# A minibinder against a Pedobacter glyoxalase-family protein

The binder covers a mixed surface made of one face of a helix, the neighbouring strands and loops, and the C-terminal tail, with hydrophobic side chains lying among charged ones. The target is a glyoxalase/fosfomycin resistance/dioxygenase domain-containing protein from Pedobacter, and the binder is a helical protein of 65 residues.

Target sequence: MSNVIRYASVYIQNETESISFYTQYLKFTFCENVKLGVDEEWWILRKDERAETGIILIKLSTKALSKSTLILHTHDCILAYCRLREAGATELSTPLYSSLGLSFSFYDPNGNKIMLLEERKYNDLEI

Starting binder: MEKEEIFERYLEAIPYIPPKILLYQLKEKGIITPEQYKELLKLMKERKKDPDEIFDEEVEKFIKR

Structures and outcomes alike are computed, not measured, with each binding change reflecting how a structure prediction model scores the interface. Each mutant is made from and compared with the current lead, initially the starting binder.

1. Lysine in place of Arg9 gives a predicted loss. From the binder's first helix, either side chain rests on target Leu79 and Cys82 and forms a salt bridge with Glu86. Lysine even avoids arginine's close approach to the like charge of target Arg85, so the contacts do not explain the result.

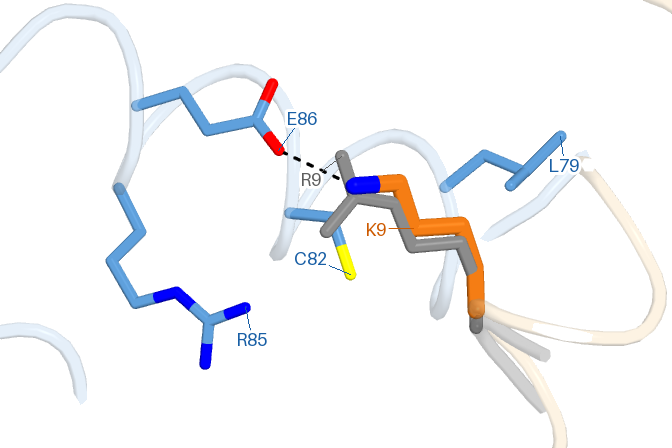
Lysine (orange) in place of Arg9 (gray), with target Leu79, Cys82, Arg85 and Glu86 in blue. Only one of the repeated predictions is pictured each time, with dashes for its possible hydrogen bonds; some don't hold up in repeat predictions, and the text doesn't count them.

2. Arginine in place of Lys20 leaves predicted binding about the same. In the second helix, the lysine lies against the target's terminal Ile127 and hydrogen-bonds to its backbone, whereas arginine only grazes it. That bond seems to count for little here, and lysine stays.

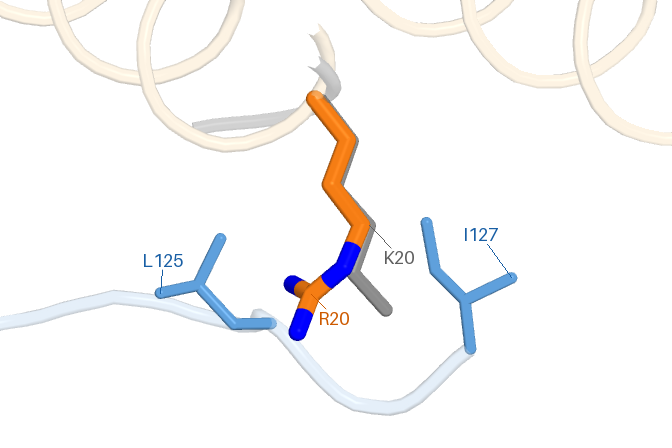
Arginine in place of Lys20, with target Leu125 and Ile127.

3. With glutamate in place of Leu41, the score is essentially unchanged. This third-helix position gives up its packing against target Ile127, while binder Glu2 gains a salt bridge to target Arg83. The two changes may cancel, or both may be minor. The current lead stands.

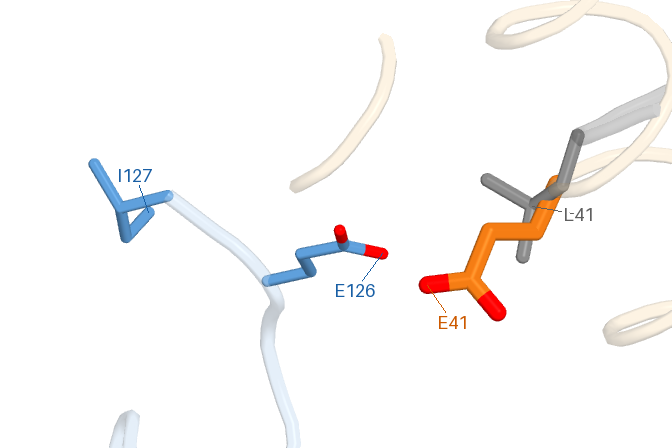
Glutamate in place of Leu41, with target Glu126 and Ile127.

4. Lysine in place of Tyr16 brings a large predicted loss. The tyrosine, in the loop after the first helix, lies on target Thr94 and Pro95. Lysine contacts Thr94 and Leu96 and makes a main-chain hydrogen bond with target Tyr97, but the binder shifts, breaking the links from its Arg9 to target Glu86 and its Tyr10 to target Asp76. The ring probably helps seat the binder so that these can form.

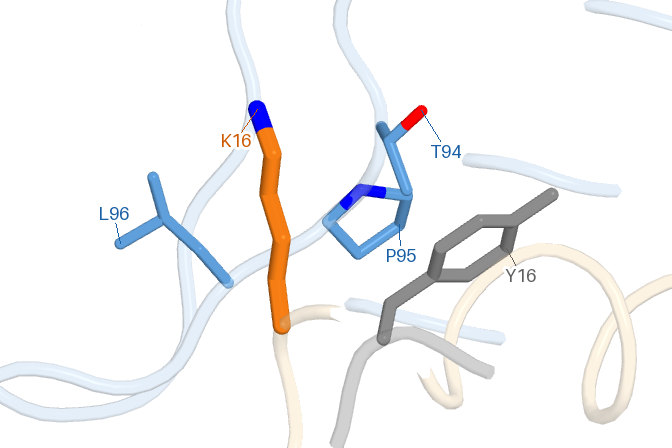
Lysine in place of Tyr16, with target Thr94, Pro95 and Leu96.

5. The mutant with phenylalanine in place of Ala13 and arginine in place of Gln25 is predicted to bind more tightly, and becomes the current lead. In the first helix, alanine hardly reached target Ile78, whereas the ring covers Ile78, Tyr81, Cys82 and Pro95. In the second, Arg25 trades glutamine's contact with target Leu102 for a salt bridge to Glu118 and a hydrogen bond to the His75 backbone, despite the positive Arg120 nearby. Binder Glu28 now pairs with that arginine, while binder Lys29 lets go of Glu118. Both hydrophobic burial and charge pairing could help, and this mutant cannot separate them.

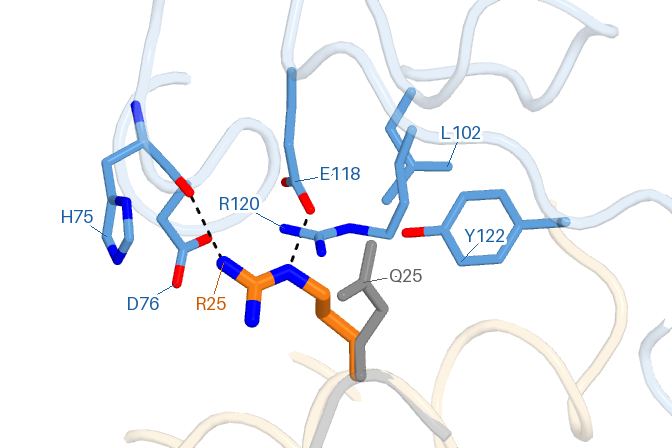
Arginine in place of Gln25, with target His75, Leu102, Glu118 and Arg120.

6. Methionine in place of Arg9 is inferior by the score. It preserves the packing on target Leu79 and Cys82 but has no charge to offer Glu86, and binder Tyr10 loses some packing too. The missing salt bridge may contribute, though lysine kept it and also fell short.

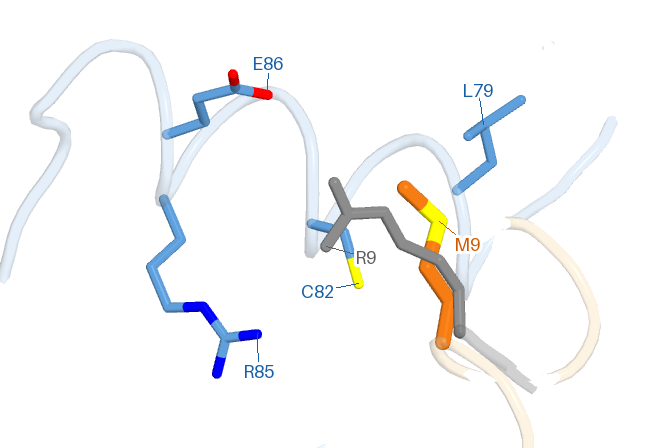
Methionine in place of Arg9, with target Leu79, Cys82, Arg85 and Glu86.

7. Leucine in place of Ile14 yields a predicted gain and is carried forward. Neither side chain at this loop position makes a lasting contact with the target, but nearby binder Ile17 now reaches target Ile78. The effect is presumably indirect, perhaps through the way the loop settles.

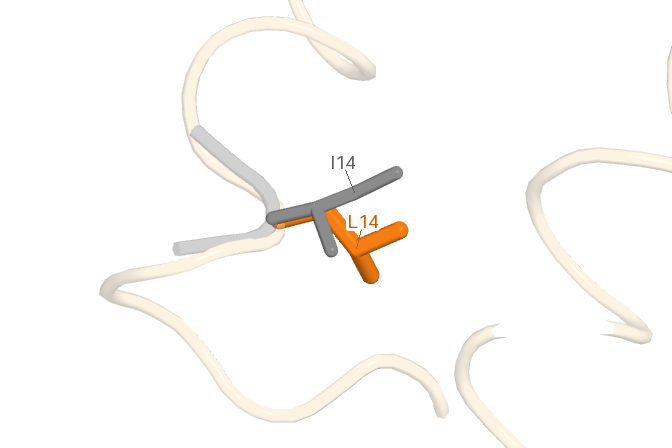
Leucine in place of Ile14, with no target residue near enough to be drawn.

8. With aspartate in place of Pro18, the binder is predicted to bind more weakly. The loop proline sits against target Tyr97, while aspartate leaves that ring and merely brushes Ile127. Losing a nonpolar contact, and possibly some loop rigidity, would account for this.

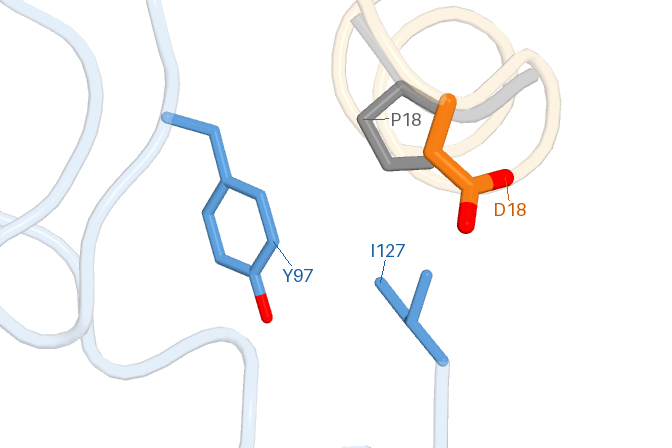
Aspartate in place of Pro18, with target Tyr97 and Ile127.

9. Lysine in place of Glu4, lysine in place of Arg9, arginine in place of Lys20 and valine in place of Ile31 are together superior by the score, and all enter the current lead. Positions 4 and 31 have no stable target contact before or after. Lys9 retains target Leu79, Cys82 and Glu86, and Arg20 packs against target Ile127 and bonds to its backbone, where lysine had become marginal. Singly, in the starting binder, Lys9 was a predicted loss and Arg20 neutral, so context may matter and no one substitution can be credited.

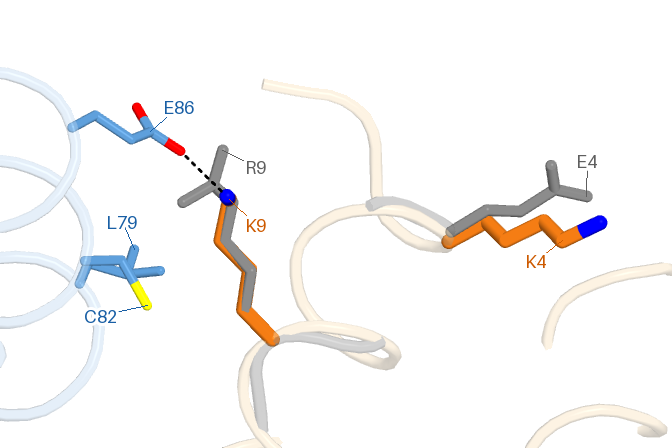
Lysines in place of Arg9 and Glu4, with target Leu79, Cys82 and Glu86.

10. Tryptophan in place of Tyr10, arginine in place of Phe13, methionine in place of Leu22 and alanine in place of Arg25 produce a large predicted loss. The mutant cannot be placed reliably on the target, so only the old contacts guide us. Tyr10 bonded to target Asp76, Phe13 covered the hydrophobic patch around Ile78, Leu22 skimmed that residue, and Arg25 paired with target Asp76 and Glu118. Disturbing the nonpolar and charged contacts together probably leaves too little to hold the binder.

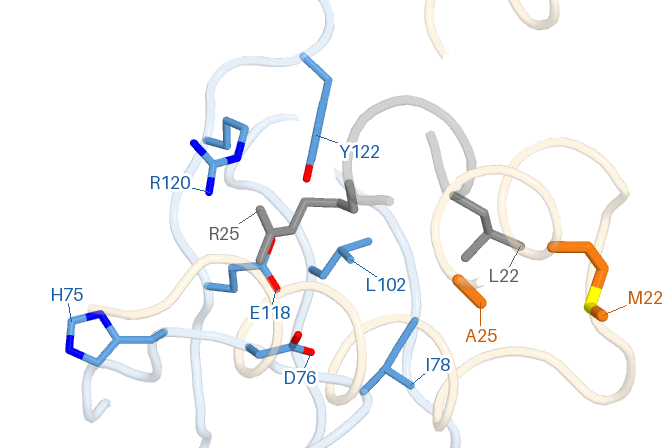
Alanine in place of Arg25 and methionine in place of Leu22, overlaid on the current lead's pose, with target Asp76, Ile78 and Glu118.

11. The mutant with tyrosine in place of Pro18 and tryptophan in place of Glu28 is predicted to bind far more weakly. Tyrosine still meets target Tyr97, but tryptophan, in the second helix, forfeits the salt bridge to target Arg120 and scarcely contacts it. That is the visible cost, although removing the loop proline may also matter.

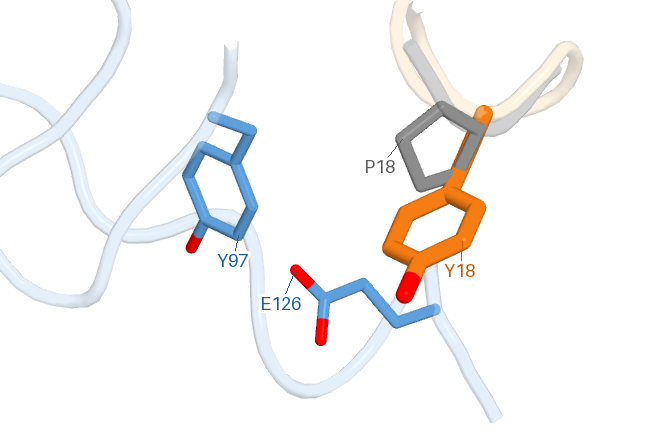
Tyrosine in place of Pro18, with target Tyr97 and Glu126.

12. Histidine in place of Lys9, aspartate in place of Glu12, phenylalanine in place of Ile21 and histidine in place of Arg25 make a mutant far inferior by the score. His9 loses the salt bridge to target Glu86, and the shorter Asp12 no longer reaches target Arg85. His25 hydrogen-bonds to target Glu118 and Tyr122 but lacks arginine's salt bridges, while Phe21 keeps target Tyr97 and Tyr122 and drops Ile127. The combined loss of charge pairs is the likeliest cause.

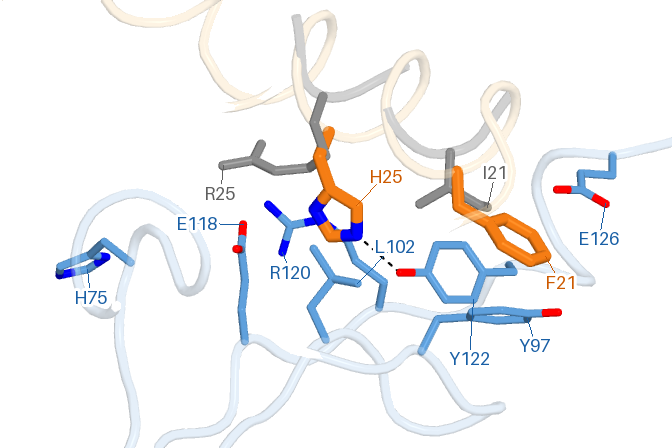
Histidine in place of Arg25 and phenylalanine in place of Ile21, with target Tyr97, Glu118, Arg120 and Tyr122.

13. Leucine in place of Phe13 causes a large predicted loss. It still touches target Ile78 and Pro95 but falls short of Tyr81. Since this is the only substitution, hydrophobicity alone appears insufficient: the patch seems to need the reach and flat face of the ring.

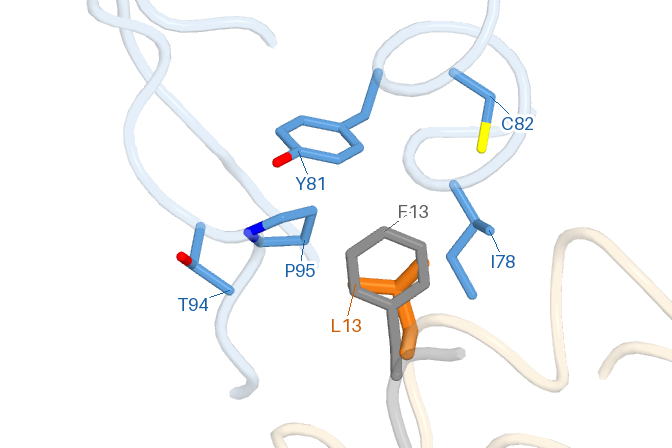
Leucine in place of Phe13, with target Ile78, Tyr81 and Pro95.

14. With phenylalanine in place of Lys45, predicted binding is weaker. The third-helix lysine only skirts target Glu126 and Ile127, whereas the ring settles against Ile127. The added packing does not explain a loss; perhaps a positive charge better suits this acidic tail.

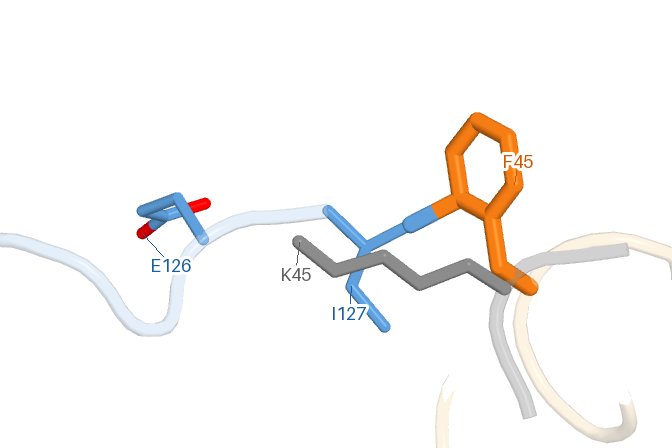
Phenylalanine in place of Lys45, with target Glu126 and Ile127.

15. Leucine in place of Arg25, with isoleucine in place of Val31, is inferior by the score. Leucine contacts only target Arg120, giving up the bonds to His75, Asp76 and Glu118, and a new salt bridge from binder Lys29 to Glu118 apparently does not compensate. Position 31 stays out of the interface, so the missing arginine is the more likely cause, though it is not isolated.

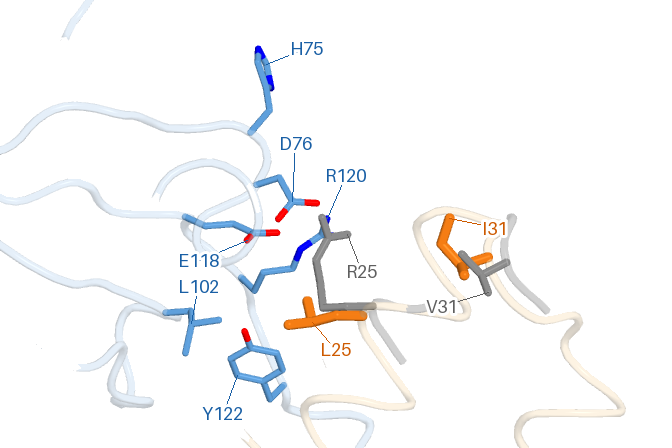
Leucine in place of Arg25 and isoleucine in place of Val31, with target His75, Asp76, Glu118 and Arg120.

16. Alanine in place of Met1 and phenylalanine in place of Tyr10 result in a large predicted loss. At the binder's N-terminus, alanine loses methionine's contact with target Leu79. Phe10 still lies on target Ile78 and Leu79 but has no hydroxyl for Asp76. That hydrogen bond is an attractive explanation, yet the thinner cover over Leu79, which binder Lys9 also leaves, may share the blame.

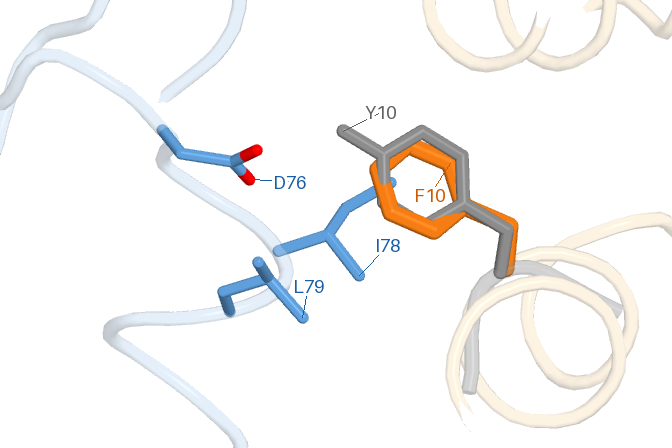
Phenylalanine in place of Tyr10, with target Asp76, Ile78 and Leu79.

The best design overall is mutant 9, which has a confidently modelled interface and is predicted to bind far more tightly than the starting binder. It carries Lys4, Lys9, Phe13, Leu14, Arg20, Arg25 and Val31.

Final binder: MEKKEIFEKYLEFLPYIPPRILLYRLKEKGVITPEQYKELLKLMKERKKDPDEIFDEEVEKFIKR

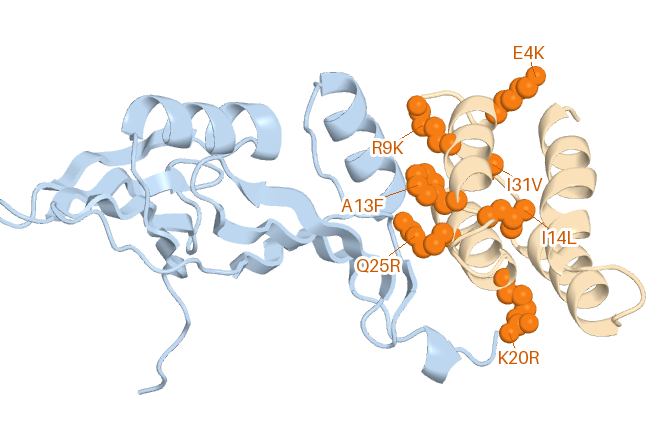
The whole final complex, with the target pale blue, the binder pale orange and side chains that differ from the start as orange spheres.

Against this target, the predictions favor a hydrophobic centre bordered by matched charges. The centre calls for an aromatic ring at binder position 13, spanning target Ile78, Tyr81 and Pro95, with tyrosine at 16 over target Thr94 and probably tyrosine at 10 to bond with target Asp76. Proline at 18 suits target Tyr97, and leucine at 14 seems to help indirectly. Binder Ile17, Ile21 and Tyr24 extend the modelled packing, though none is varied alone.

Around that centre, the favored arrangement has arginine at binder position 25 facing target Asp76 and Glu118, a basic residue at 9 facing target Glu86, and glutamates at 12 and 28 facing target Arg85 and Arg120. Most of the support for these pairs comes from combined substitutions. The predictions argue against shrinking the ring at 13, putting lysine at 16 or aspartate at 18, and trading the bordering charges for neutral or shorter side chains, even where some packing is kept.